The target is the small subunit of assimilatory nitrite reductase [NAD(P)H] from Pseudomonadota.

Target sequence: MTNKHFACKVEDVPTDAAKIVTVSNMPIGVFKLNDGFHALLNICPHKGAALCEGPVCGTTKETDSTEFVYDRAGEIVRCAWHGWEFDIRSGEFLVDPKVKTRRFDVSVEGSDIYVHM

Starting nanobody (VHH), numbered sequentially along the chain: QVQLQESGGGLVQAGGSLRLSCAASGRTSSISSMGWFRQAPGKEREFVAAILVKVDSTYDADSVKGRFAISRDNAKNTVYLQMNSLKPEDTAVYYCAARTGVYGYSKAEKYQYWGQGTQVTVSS

Here is the predicted structure of the unmutated complex.
């Protein structure tokens, strides 16, 4: 149902930022997380900004006190236009998971990263 | 270079449905996204829906969410707008548009190619 497309080399993917590639005329962000590589469409579903070019970060959670907890470092990408935060693994907007950008399956063969679309 | 031809417009009663079609021809291989815009008399052109060609991701304006659906036929370079639960305020000329980019999909100025438009009139 999907085809395998070369995206980039493993060494091309930075820590704490996406590698932006063009596959079939679509801009795709490739991320390295602790569980492997992940790929998202580089289009924010809010207004069409370049989502994956935003900061890779965590998110702040308020506890039942005045203490703030910074959580999930490196697991979130934040759209630069309006600050919407998306889960890198799922492509889902943190506030409302029904809002999402497309994610793609990723495979690695040697040092080559492939995106399936 | 790229030509767009809309069809499927017409007169329909409120609550009814129409399906618009937009056939793309010419040098279509560089087209990355297509969309629908509409313009009612005395109003600015308004975003309706967009689709990213290779990945079929879709985006809808809030005013039509749940009622309209954009889709694409990969084999025929044709994009559709299914319009359900039509209201008189949906009356407008509907334009198909296409472009080589994907960012800012709701911005009419980002689209390079436009059809001539098809009239949709919703009567009460």
């Amino acid at each position: 149902m999907t085809n395998k497309h070369f995206a980039c080399k493993v060494e091309d993917v930075p820590t704490d930022a996406a590698k932006i590639v063009t596959v079939s005329n679509m801009p795709i962000g490739v991320f390295k997380l602790n569980d492997g590589f992940h790929a998202l469409l580089n289009i924010c579903p809010h207004k069409g900004a370049a989502l994956c070019e935003g900061p890779v970060c965590g998110t702040t959670k308020e506890t039942d006190s005045t203490e703030f907890v910074y959580d999930r470092a490196g697991e979130i990408v934040r759209c630069a236009w309006h600050g919407w935060e998306f889960d890198i693994r799922s492509g889902e907007f943190l506030v409302d998971p029904k809002v999402k950008t497309r994610r793609f399956d990723v495979s690695v063969e040697g040092s080559d990263i492939y995106v399936h679309m | 270079q790229v030509q767009l031809q809309e069809s499927g417009g017409g007169l329909v009663q409120a609550g009814g449905s129409l399906r618009l079609s937009c056939a793309a021809s010419g040098r279509t291989s560089s087209i990355s996204s297509m969309g629908w815009f509409r313009q009612a008399p005395g109003k600015e052109r308004e975003f309706v829906a967009a689709i990213l060609v290779k990945v079929d991701s879709t985006y809808d304006a809030d005013s039509v969410k749940g009622r309209f659906a954009i889709s694409r036929d990969n084999a025929k370079n044709t994009v559709y707008l299914q319009m359900n639960s039509l209201k008189p305020e949906d009356t407008a000329v509907y334009y198909c548009a296409a472009r080589t980019g994907v960012y800012g999909y709701s911005k009419a100025e980002k689209y390079q190619y436009w059809g001539q438009g098809t009239q949709v009139t919703v009567s009460s």

Every structure here is a computed model, and every binding outcome is predicted from those models rather than measured.

## Round 1: V53F and Y103F

With V53F and Y103F, the binder's predicted association with the target deteriorates. V53 in CDR2 has no consistent target contact, while Y103 in CDR3 lies against target P27, N42, I43 and A50 and hydrogen-bonds to N42.

The variant cannot be placed reliably. Losing the tyrosine hydroxyl is a plausible cause, but the added bulk at 53 could also be responsible. The starting design remains the reference, the best so far.

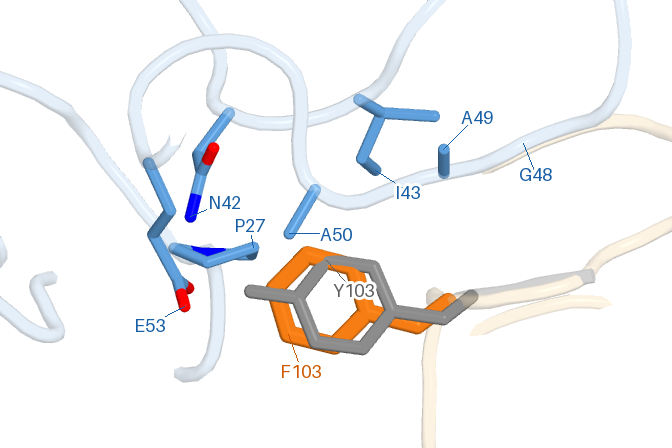
Y103F near target P27, N42, I43 and A50, with the old side chain gray, the new one orange and target residues blue. The close-ups each come from a single predicted structure, whose polar contacts are dashed; some don't hold up in repeat predictions, and the text doesn't count them.

## Round 2: G104A

For the G104A variant, the modelled interface binds far worse. G104 in CDR3 makes a backbone-to-backbone hydrogen bond with target G48. Alanine can make that bond too, and the variant has no dependable pose, so the contacts don't explain the drop. Perhaps the loop, in this sequence context, accommodates the methyl group poorly.

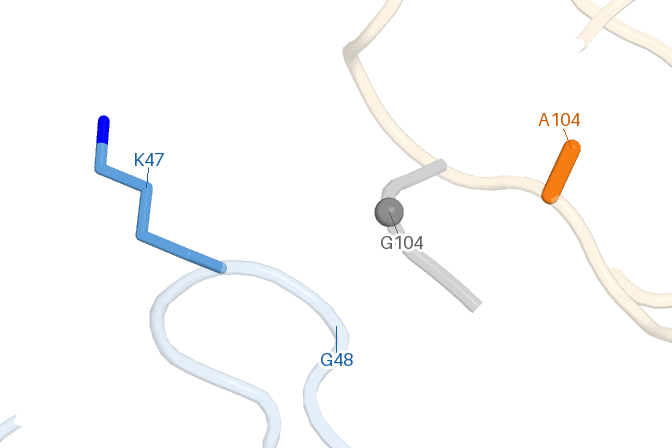
G104A laid onto the reference pose, beside target K47 and G48.

## Round 3: L52V

The predicted effect of L52V on binding is unfavorable. L52 in CDR2 rests against the hydrophobic target residues M26 and L41. Valine is shorter and branches closer to the backbone, so it may fail to reach them, though the variant's placement is too uncertain to tell.

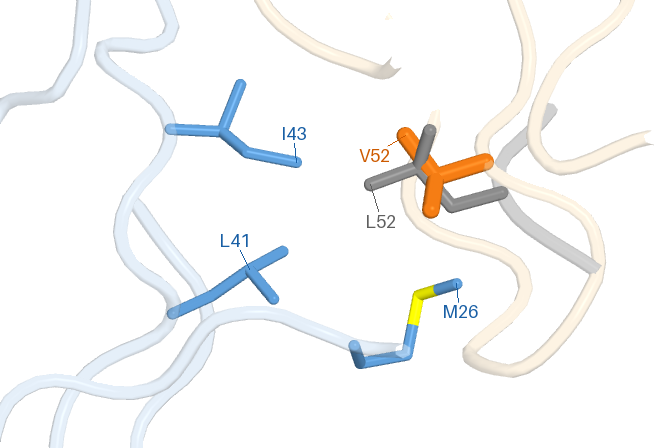
L52V with target M26, L41 and I43.

## Round 4: Y103D

Y103D comes out as detrimental in the prediction. It replaces the binder's ring over target P27, I43 and A50 with a short carboxylate, and no clear binding mode emerges. Aspartate probably covers little of this mostly nonpolar patch, and burying its charge would be costly.

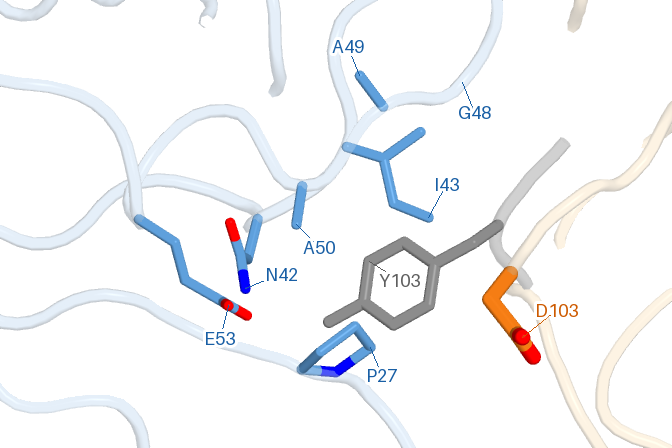
Y103D among target P27, N42, I43 and A50.

## Round 5: S57N

As far as predicted binding goes, S57N is detrimental. S57 in CDR2 only grazes target L41 and R102, and the variant has no trustworthy pose. Such light contacts explain little, although there may be too little room for a larger side chain.

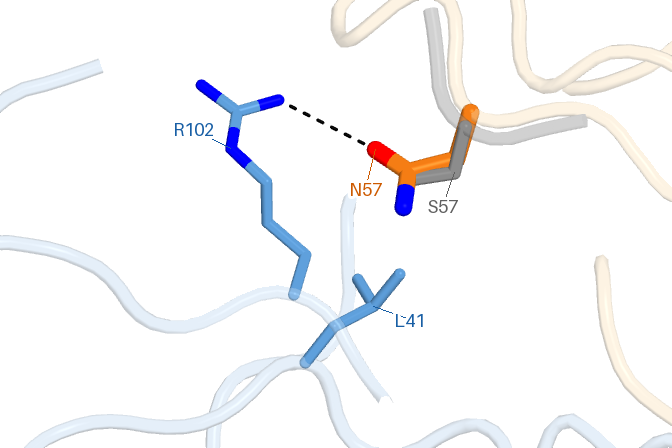
S57N next to target L41 and R102.

## Round 6: G104R

The G104R variant is expected to bind far more weakly than the reference. The binder's glycine meets target G48 through its backbone, and with arginine the complex is no longer well defined. A long, charged side chain may be hard to fit where two backbones approach so closely, especially beside target K47.

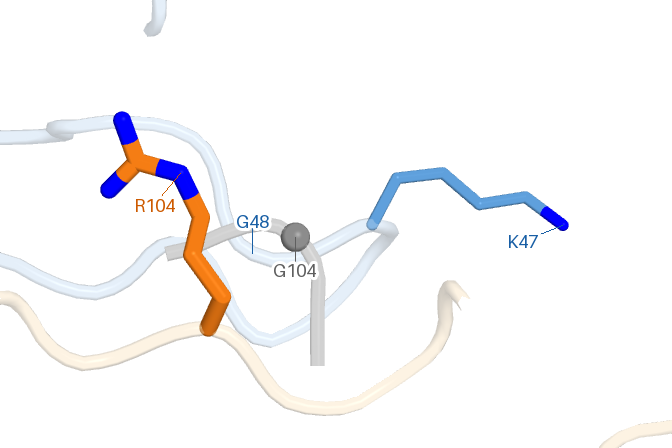
G104R overlaid on the reference pose, with target K47 and G48.

## Round 7: Y105V

With Y105V, the modelled association weakens. Y105 in CDR3 lies along target I43, K47 and G48 and hydrogen-bonds to the backbone of target P45 and H46. The variant yields no reliable contacts, but a small, branched valine probably cannot cover the surface that an aromatic ring does.

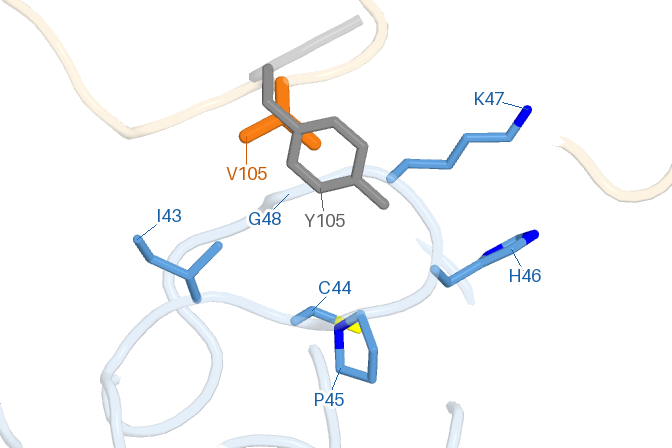
Y105V beside the target stretch from I43 to G48.

## Round 8: S57K

For the S57K variant, computed binding is far worse, with no settled pose. The binder's serine sits at the edge of target L41 and R102, so lysine would bring both bulk and a positive charge toward an arginine. Crowding would fit both substitutions at 57, and repulsion could explain the larger loss here.

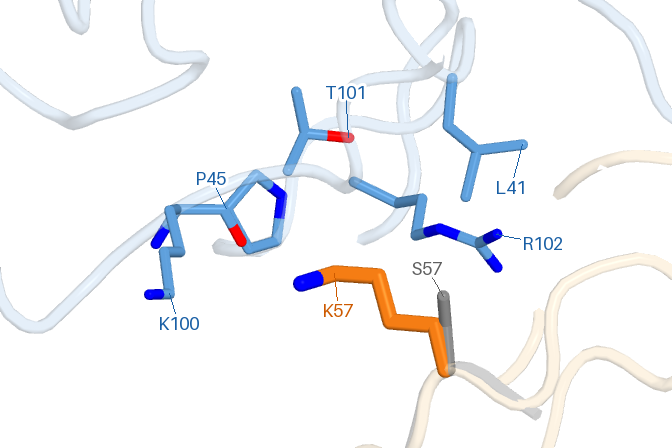
S57K laid onto the reference pose, near target L41, K100 and R102.

## Round 9: S106T

The predicted effect of S106T is favorable. S106 in CDR3 has no lasting contact with the target, whereas threonine brushes target K47. The extra methyl group may add a little nonpolar contact, or the branched side chain may steady the loop. S106T is carried forward in the new reference.

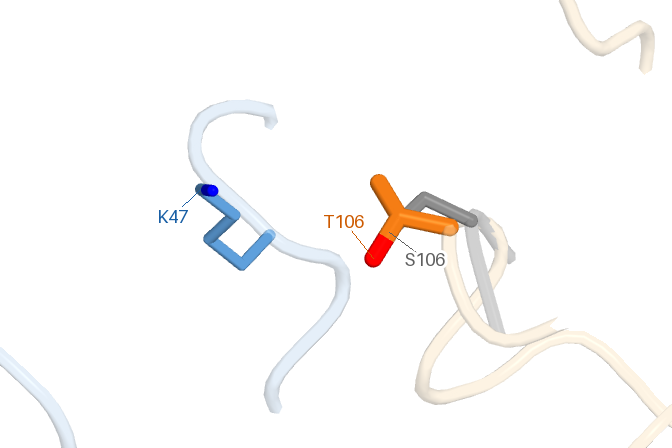
S106T beside target K47.

## Round 10: Y103Q

For Y103Q, the computed verdict is strongly detrimental, and the binder's position becomes uncertain. Glutamine could in principle replace the tyrosine's hydrogen bond to target N42, but it offers no ring for target P27, I43 and A50. Hydrogen-bonding ability alone appears insufficient here.

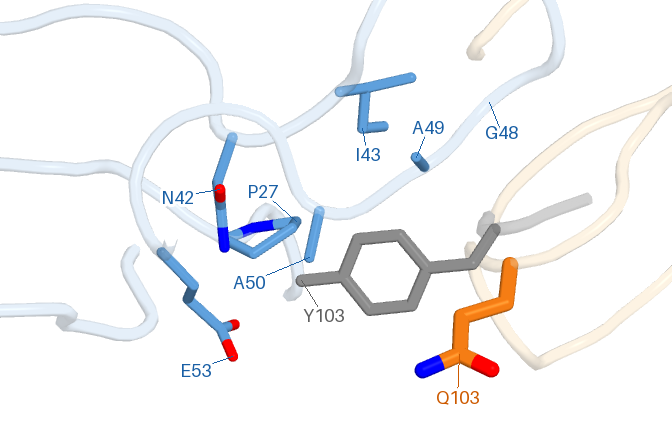
Y103Q superimposed on the reference pose, with target P27, N42, I43 and A50.

## Round 11: S32N and Y105F

As far as modelled binding goes, S32N with Y105F is strongly beneficial. In CDR1, S32 only skims target N25 and M26, while N32 sits firmly against M26. In CDR3, F105 gives up the tyrosine's hydrogen bonds, keeps target I43, K47 and G48, and now packs against P45. Binder T106 also settles onto target K47.

This suggests that the ring matters more than the hydroxyl at 105, but neither substitution is tested alone, so the credit can't be divided. Both join S106T in the reference.

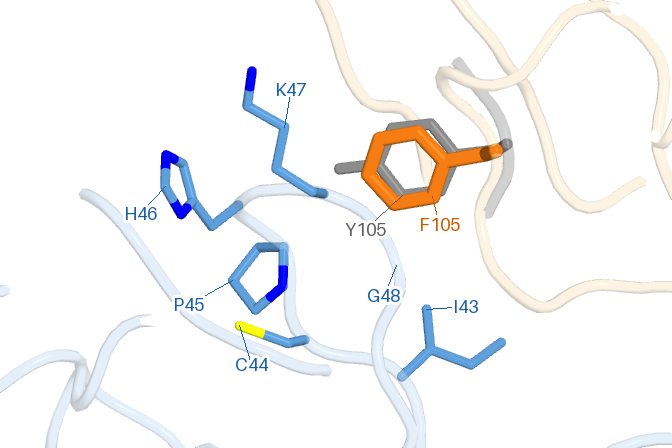
Y105F along target I43, P45, H46, K47 and G48.

## Round 12: Y59W and F105A

The variant with Y59W and F105A is expected to bind far more weakly than the reference, and it has no convincing pose. Y59 in CDR2 leans on target P45, and binder F105 covers target I43, P45, K47 and G48. Cutting that ring back to a methyl group is a likely contributor, though the tryptophan may share the blame.

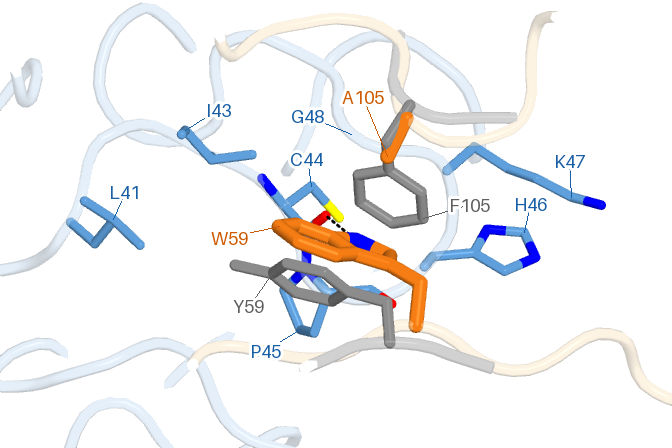
Y59W and F105A with target L41, I43, P45, K47 and G48.

## Round 13: Y59W

With Y59W alone, the predicted association deteriorates. Tryptophan keeps the tyrosine's contact with target P45 and also reaches L41 and I43. Elsewhere, binder L52 picks up target L41, while binder V102 loses target M26.

The larger ring may shift the interface at the expense of M26, so added contacts need not mean a better design. The milder loss also suggests that F105A did harm of its own in round 12.

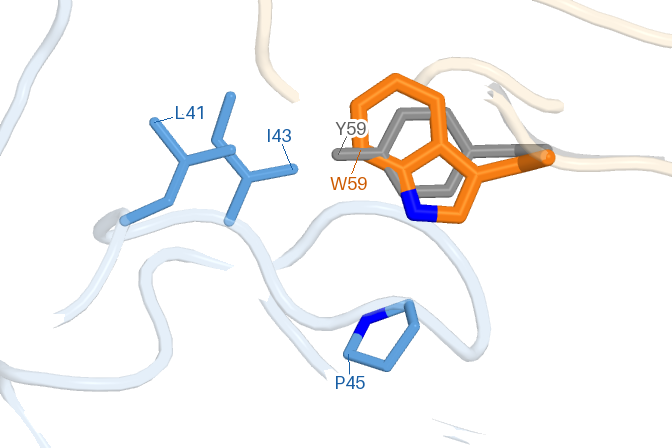
Y59W against target L41, I43 and P45.

## Round 14: Y59W and Y103R

For the variant with Y59W and Y103R, the modelled interface binds far worse and cannot be located with confidence. In the reference, Y59 contacts target P45, and Y103 covers target P27, I43 and A50 while bonding to N42. The drop exceeds that of Y59W alone, which points to arginine as another poor match for this largely nonpolar patch.

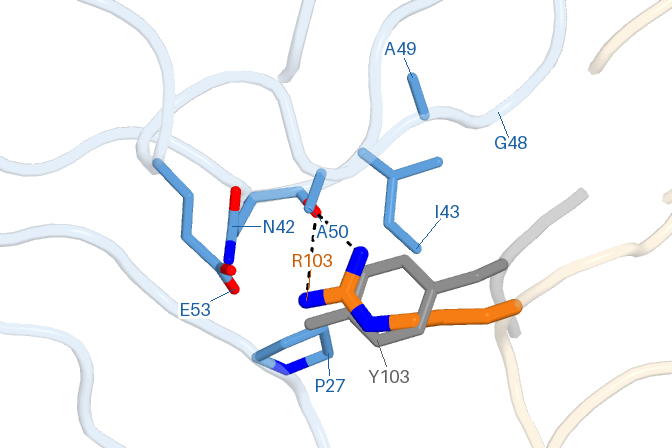
Y103R among target P27, N42, I43 and A50.

## Round 15: L52W

The computed effect of L52W is strongly unfavorable. In the current reference, L52 nestles against target M26 and I43, and tryptophan leaves no credible pose. Since valine also fares worse, the position seems to need a particular size and shape as well as hydrophobicity.

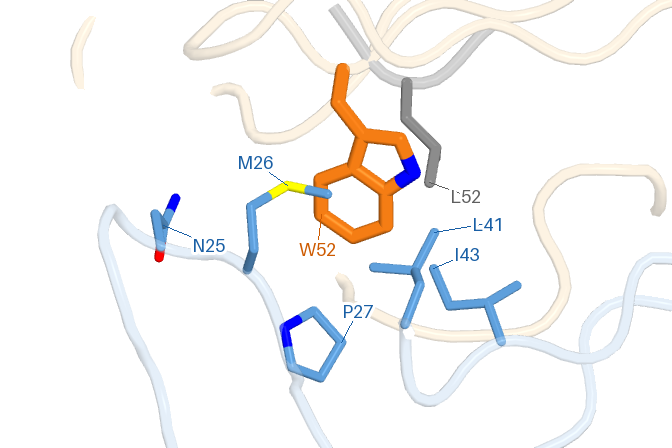
L52W near target M26, P27, L41 and I43.

## Round 16: G104A

On the current reference, G104A comes out as beneficial in the prediction, and it is kept. A104 retains the glycine's backbone hydrogen bond with target G48 and adds no new contact, so the gain may come from a less flexible loop.

The same substitution fared far worse in round 2, before S32N, Y105F and S106T were present. Two of those lie just after 104 in CDR3 and may help the loop accept alanine.

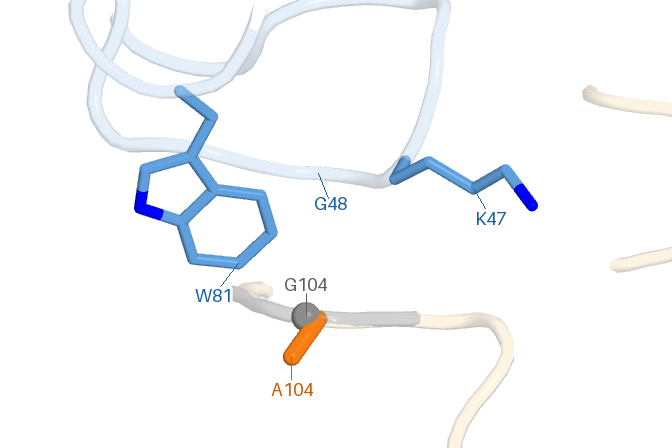
G104A with target K47, G48 and W81.

## The resulting design

The best design overall carries S32N, G104A, Y105F and S106T. It is predicted to bind far better than the start, with a confidently modelled interface.

Final sequence: QVQLQESGGGLVQAGGSLRLSCAASGRTSSINSMGWFRQAPGKEREFVAAILVKVDSTYDADSVKGRFAISRDNAKNTVYLQMNSLKPEDTAVYYCAARTGVYAFTKAEKYQYWGQGTQVTVSS

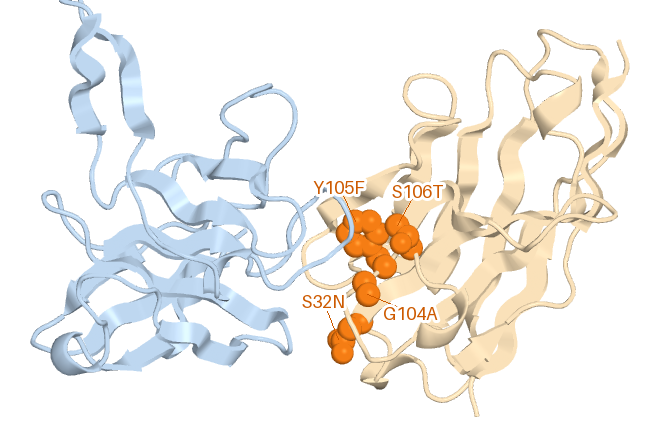
The whole final complex, with the target pale blue, the binder pale orange and the side chains that differ from the start as orange spheres.

## What this target wants

The predictions favor a CDR3 that lays two aromatic rings on the target's loops. Binder 103 does best as tyrosine, covering target P27, I43 and A50 and hydrogen-bonding to N42. At binder 105, phenylalanine serves for target I43 and P45 through G48. Between them, binder 104 needs a small residue whose backbone can bond to target G48, with alanine preferred only in the later sequence. Threonine at binder 106 adds contact with target K47.

Target M26 is the other hub, contacted by binder N32, K54, V55 and V102. Binder V55 also touches target F104 and makes a backbone hydrogen bond to target R102, though binder 54, 55 and 102 are never varied. Elsewhere in CDR2, the models favor leucine at 52, serine at 57 and tyrosine at 59.

The predictions argue against charged or amide side chains at binder 103, arginine at 104, losing the ring at 105, resizing 52, and enlarging 57 or 59. A small substitution that loses once may still be worth retesting after its neighbors change.